Engineer: The target is a Knr4/Smi1-like domain-containing protein from Bacillaceae.

Target sequence: MSKPSIANVLSGLKNRLGDTNSLTIQSSDGHLFDMSFKFNAPIDEDVLNTYESLPEDYKNFLRLHNGTEFFSWEYGTLFAVHSLEEAVSILEKVKTGDYVPMEYKDDWFPIGYVQDIGGLYIDLSSDKNHLILMGIPVYDLLCDFPAWLDRMIRVNGEMYWEWASKEL

Starting minibinder: MILSYEEIYKYMLEGIESIDFDEEDEIYKYSLKYLADRLKKALEDGNEEKLSFISYRVVKRFLIVLDYYRKRR

Analyst: All structures and outcomes here are computed, not measured.

Engineer: Binder Arg57 and Arg61, in helix 3, form salt bridges with target Asp116 and Glu162, respectively. Would it bind better or worse after Arg57 to Tyr and Arg61 to Phe?

Analyst: Worse, the prediction says, and no reliable binding arrangement emerges. Aromatic rings probably cannot replace positive charges beside these acids.

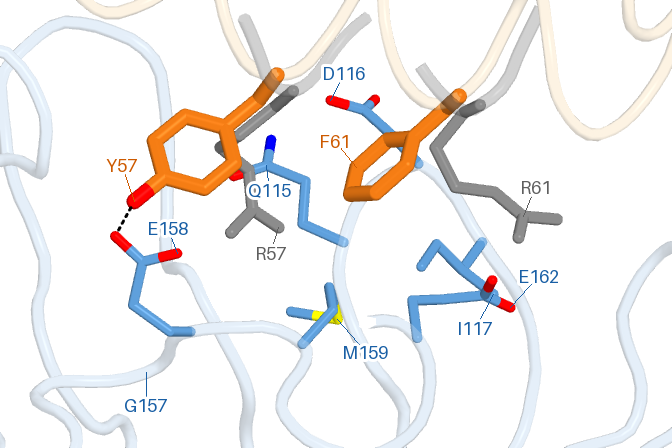
Arg57 to Tyr and Arg61 to Phe near target Asp116 and Glu162, with old side chains gray, new ones orange and target residues blue. In every panel, a dashed line is a polar contact in that particular model; only those that persist from model to model count as bonds in the text.

Engineer: Binder Val65 and Tyr68 rest against target Ile136, and Tyr68 also meets Pro137. Suppose we introduce Val65 to Tyr and Tyr68 to Ile. What happens to binding?

Analyst: It is predicted to weaken, with placement again uncertain. Swapping the small and large side chains may spoil the fit on this hydrophobic patch.

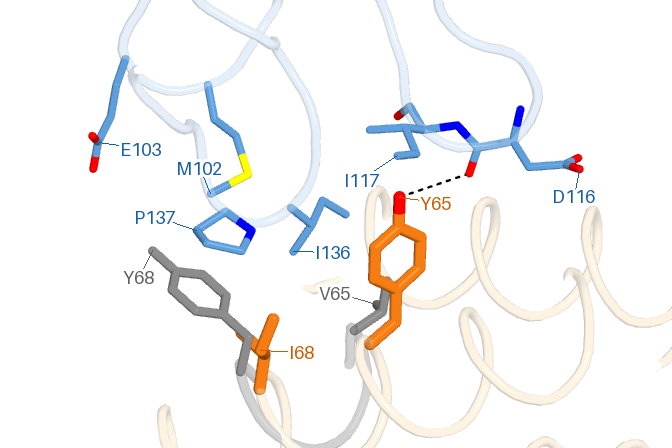
Val65 to Tyr and Tyr68 to Ile near target Ile136 and Pro137.

Engineer: In binder helix 2, Tyr28 contacts target Met102 and Ile136, and Ser31 grazes Ile136. In helix 3, Glu49 meets target His31. Should Tyr28 to Ile, Ser31 to Arg and Glu49 to Lys keep, gain or lose binding?

Analyst: A gain is expected, so this becomes the working design. Ile28 and Arg31 lie against target Ile136. Lys49 spans target His31, Leu32 and Phe33, hydrogen-bonding to Leu32's backbone. Broader contact and added positive charge may suit this acidic target, though the changes' contributions cannot be separated.

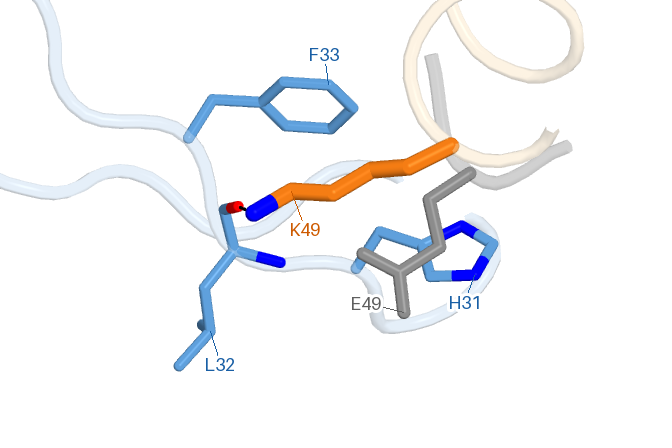
Glu49 to Lys beside target His31, Leu32 and Phe33.

Engineer: Binder Leu51 has no lasting target contact, and Tyr56 brushes target Ser28. Do Leu51 to Ile and Tyr56 to Asn make a stronger or weaker candidate?

Analyst: Stronger, as modelled, and both carry forward. Ile51 stays off the target, and Asn56 only skims its Ser28 and Asp29. Binder Arg57 now reaches target Leu78, and Lys60 bonds to target Glu162's backbone, so the benefit may be indirect.

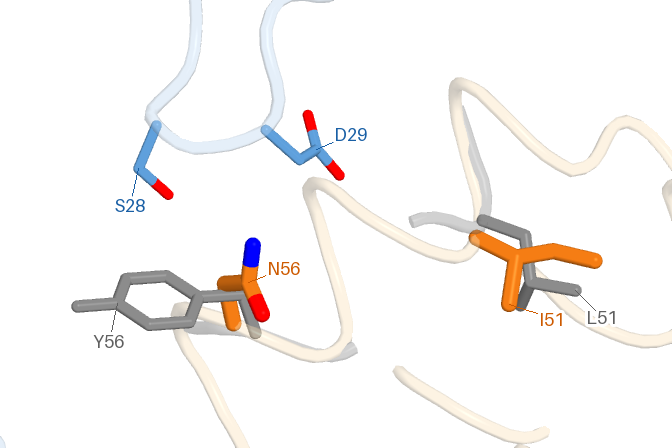
Leu51 to Ile and Tyr56 to Asn, with target Ser28 and Asp29.

Engineer: Binder Leu35 leans on target Asp116, while Arg61 contacts target Ile117 and Glu162. With Leu35 to Asn and Arg61 to Lys, is binding tightened or loosened?

Analyst: Greatly loosened in the prediction, with no dependable placement. Lysine keeps the charge, so arginine's reach or leucine's hydrophobic bulk may matter.

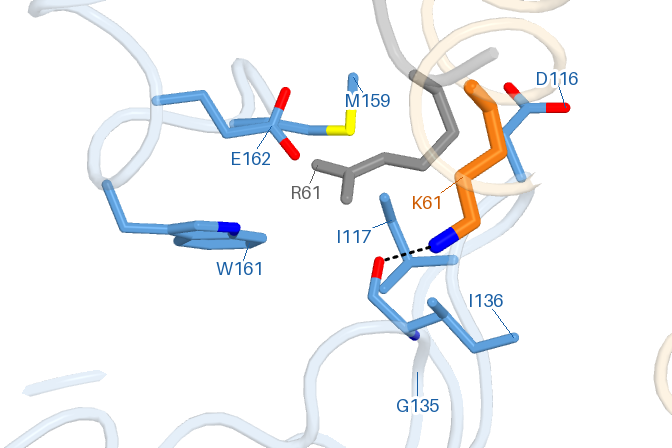
Arg61 to Lys near target Asp116, Ile117 and Glu162.

Engineer: Binder Arg38 bonds to target Asp116 and Tyr75's backbone. Asp45 hydrogen-bonds to target Tyr75 near the like-charged Glu74, and Val58 grazes target Asp116. Say we engineer Arg38 to Ile, Asp45 to Tyr and Val58 to Asn. Gain, loss or no real change?

Analyst: A large predicted loss. Ile38 and Tyr45 still touch the target but lose those bonds, while Asn58 stays marginal. Binder Arg57 also loses its salt bridge to target Asp116. Stripping that acid of both partners probably outweighs any relief from repulsion.

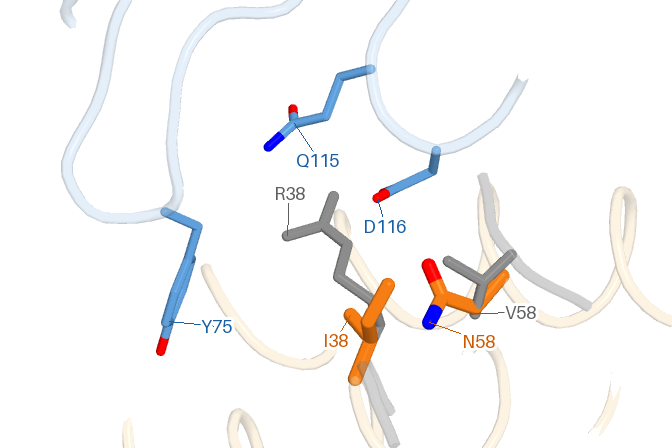
Arg38 to Ile and Val58 to Asn near target Tyr75, Gln115 and Asp116.

Engineer: Binder Ile28 touches target Ile136, and Lys60 bonds to target Glu162's backbone. Is binding better or worse after Ile28 to Tyr and Lys60 to Arg?

Analyst: Neither; it is computed to be similar, and the working design stands. Both contacts survive, suggesting some latitude at these positions.

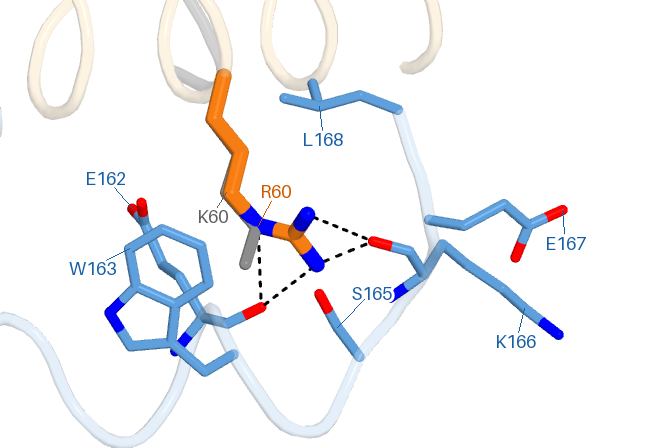
Lys60 to Arg near target Glu162 and Leu168.

Engineer: Binder Arg31 lies on target Ile136, Arg61 contacts target Ile117 and Glu162, and Arg72 brushes target Met102. Suppose we introduce Arg31 to Ile, Arg61 to Lys and Arg72 to Lys. What happens?

Analyst: Predicted binding weakens sharply. Ile31 keeps its contact, while Lys72 drifts clear. Lys61 bonds to target Ile136's backbone but loses the Glu162 salt bridge. Both rounds with Lys61 fare badly, which casts suspicion on it, although neither isolates it.

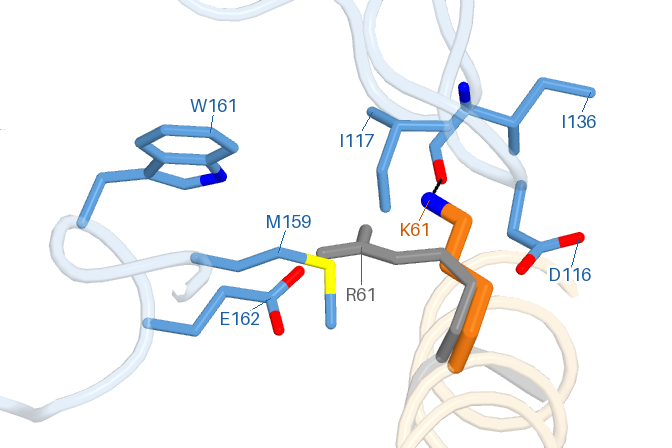
Arg61 to Lys among target Ile117, Ile136 and Glu162.

Engineer: Binder Phe53 nestles among target Ser27, Phe33, Met35, Trp73 and Leu78, and Val65 meets target Ile136. Should Phe53 to Val and Val65 to Asn keep, gain or lose binding?

Analyst: Expect a heavy loss. Val53 reaches only target Phe33 and Trp73, probably leaving a hydrophobic pocket underfilled. Asn65 puts a polar group against target Ile136, which may add to the cost.

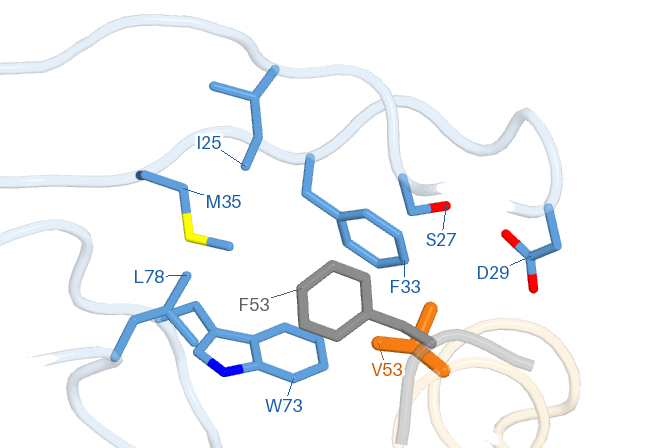
Phe53 to Val among target Phe33, Met35, Trp73 and Leu78.

Engineer: Binder Asp22 sits in a loop with no persistent target contact. Is Asp22 to Ser a stronger or weaker candidate?

Analyst: Neither; it is modelled as equivalent and is not kept. Serine also stays clear of the target, which probably explains it.

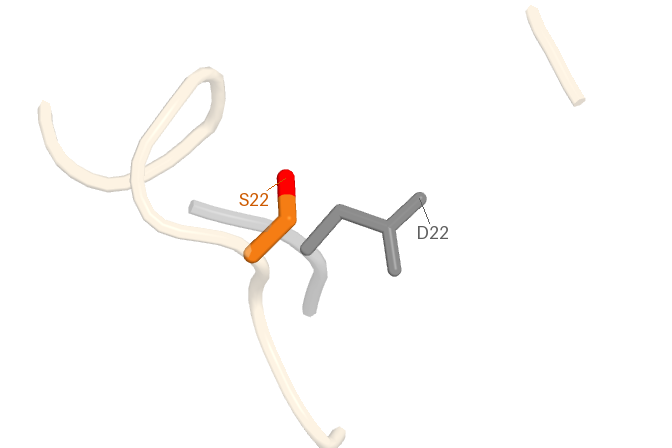
Asp22 to Ser, with no target residue close enough to draw.

Engineer: Binder Phe53 fills its pocket, Asn56 skims target Ser28 and Asp29, and Tyr68 covers target Met102, Ile136 and Pro137. Do Phe53 to Met, Asn56 to Lys and Tyr68 to Phe tighten or loosen binding?

Analyst: They loosen it, by the prediction. Lys56 gains a hydrogen bond to target Ser28 and a salt bridge to Asp29, and Phe68 keeps the same partners, but Met53 loses target Ser27. A flexible chain may fill the pocket less well than a ring; new bonds alone do not ensure a gain.

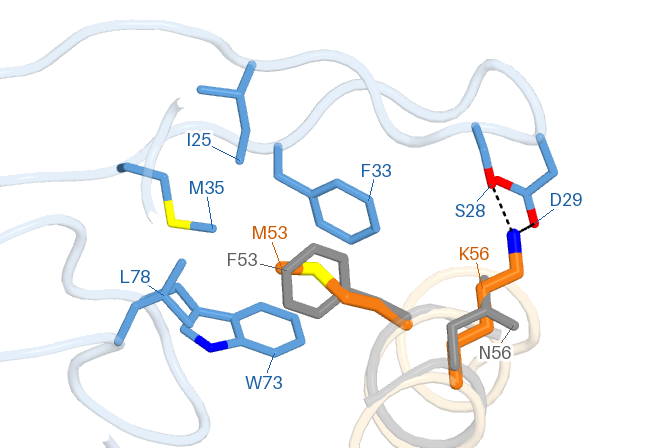
Phe53 to Met and Asn56 to Lys near target Ser28, Asp29, Phe33 and Trp73.

Engineer: Binder Ala42 grazes target Tyr75, and Leu63 has no stable target contact. Say we engineer Ala42 to Thr and Leu63 to Lys. Gain, loss or no real change?

Analyst: A large computed loss. Neither new residue holds a contact, and binder Arg38 and Arg57 lose contacts with target Gln115. The cause is unclear, though the changes might disturb the binder's own helix packing.

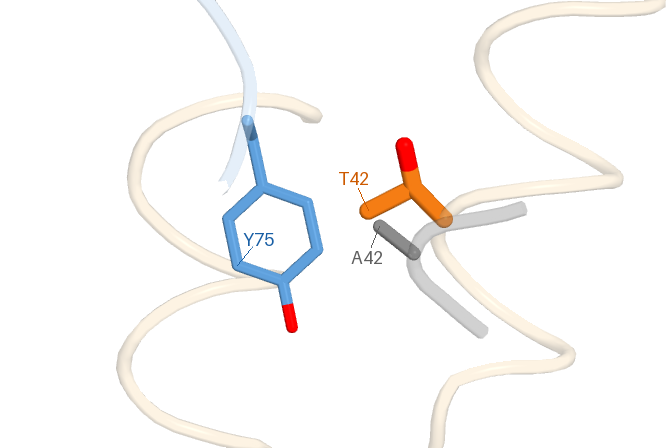
Ala42 to Thr near target Tyr75.

Engineer: Binder Ile27 rests on target Met102. Is binding better or worse after Ile27 to Val?

Analyst: Neither; the prediction is similar, so Ile27 stays. Valine still reaches target Met102, suggesting the extra carbon is dispensable.

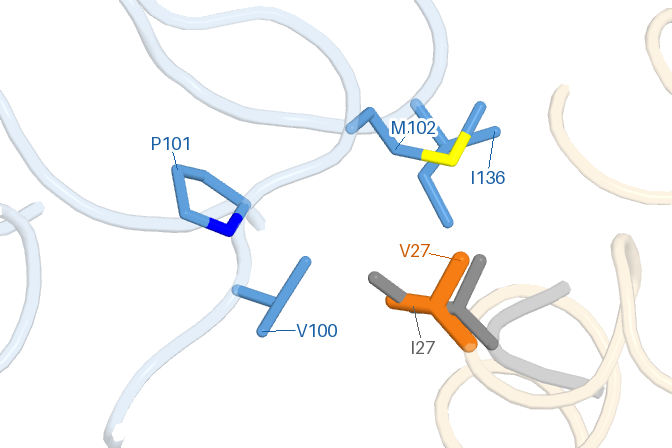
Ile27 to Val beside target Met102.

Engineer: Suppose we introduce Ala42 to Pro, where the binder's helix 2 just brushes target Tyr75. What happens?

Analyst: Predicted binding improves, and Pro42 joins the working design. It settles against target Tyr75, as does binder Lys41, although binder Tyr34 and Lys49 each lose a hydrogen bond. Proline often disrupts helices, but here its ring probably suits the aromatic surface.

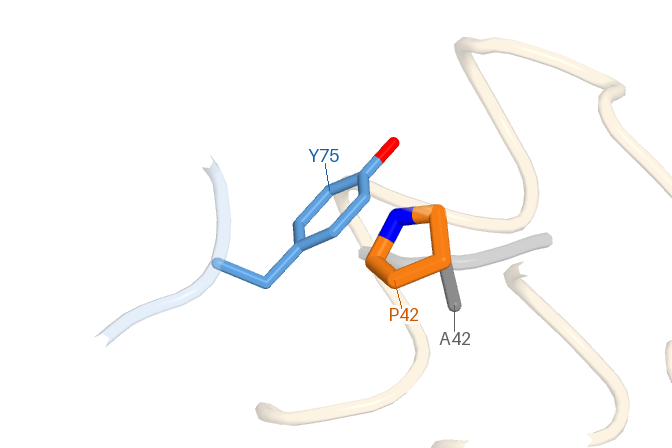
Ala42 to Pro beside target Tyr75.

Engineer: Binder Asp37 has no regular target contact, Pro42 meets target Tyr75, and Tyr68 covers target Met102, Ile136 and Pro137. Should Asp37 to Asn, Pro42 to Ala and Tyr68 to Gly keep, gain or lose binding?

Analyst: A steep loss is expected. Asn37 stays clear, Ala42 hardly reaches target Tyr75, and Gly68 abandons its patch. Beyond undoing the proline's benefit, this probably costs hydrophobic cover and helix stability.

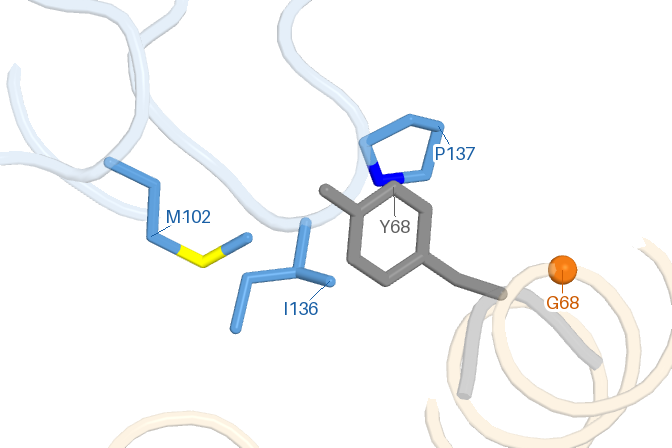
Tyr68 to Gly near target Met102, Ile136 and Pro137.

Engineer: Binder Pro42 touches target Tyr75, and Ile54 touches both Trp73 and Tyr75 there. Do Pro42 to Ala and Ile54 to Val make a stronger or weaker candidate?

Analyst: Much weaker, as modelled. Val54 keeps both partners, but Ala42 only grazes target Tyr75, and binder Lys41 loses it. Trimming two side chains around the same ring probably loosens the fit.

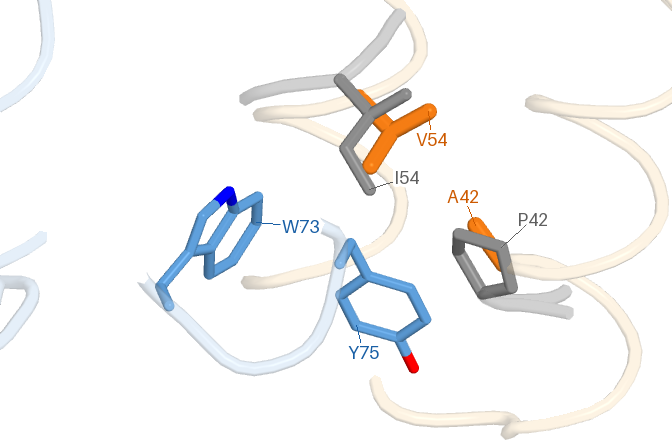
Pro42 to Ala and Ile54 to Val beside target Trp73 and Tyr75.

Engineer: Which design is best overall?

Analyst: The one carrying Tyr28 to Ile, Ser31 to Arg, Ala42 to Pro, Glu49 to Lys, Leu51 to Ile and Tyr56 to Asn. It is predicted to bind far better than the start, with a confidently modelled interface.

Final sequence: MILSYEEIYKYMLEGIESIDFDEEDEIIKYRLKYLADRLKKPLEDGNEKKISFISNRVVKRFLIVLDYYRKRR

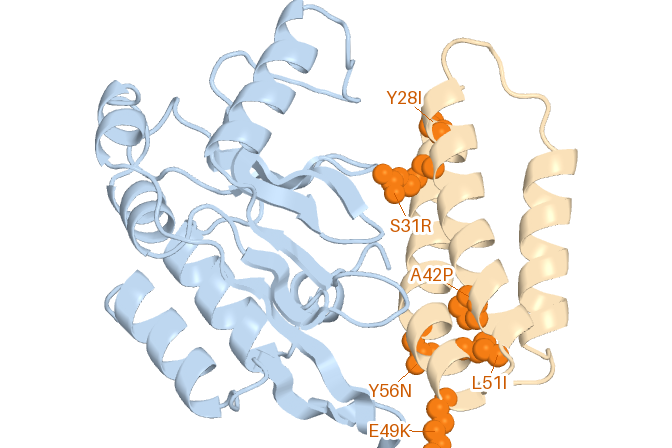
The final complex, target pale blue and binder pale orange, with side chains that differ from the start as orange spheres.

Engineer: What does this target want from a binder?

Analyst: The predictions favor hydrophobic packing combined with well-placed arginines. Binder Phe53 fills the pocket around target Phe33, Met35, Trp73 and Leu78, with Lys49 alongside. Pro42 and Ile54 meet target Tyr75, while Arg31, Val65 and Tyr68 cover target Ile136. Binder Arg38 and Arg57 pair with target Asp116, and Arg61 with target Glu162.

Binder positions 22, 27, 28 and 60 appear tolerant of the changes tried. The predictions discourage replacing those arginines, even with lysine at 61, shrinking Phe53, Ile54 or Tyr68, or giving up Pro42. Most of that evidence comes from combined changes, and only the proline's benefit is shown in isolation.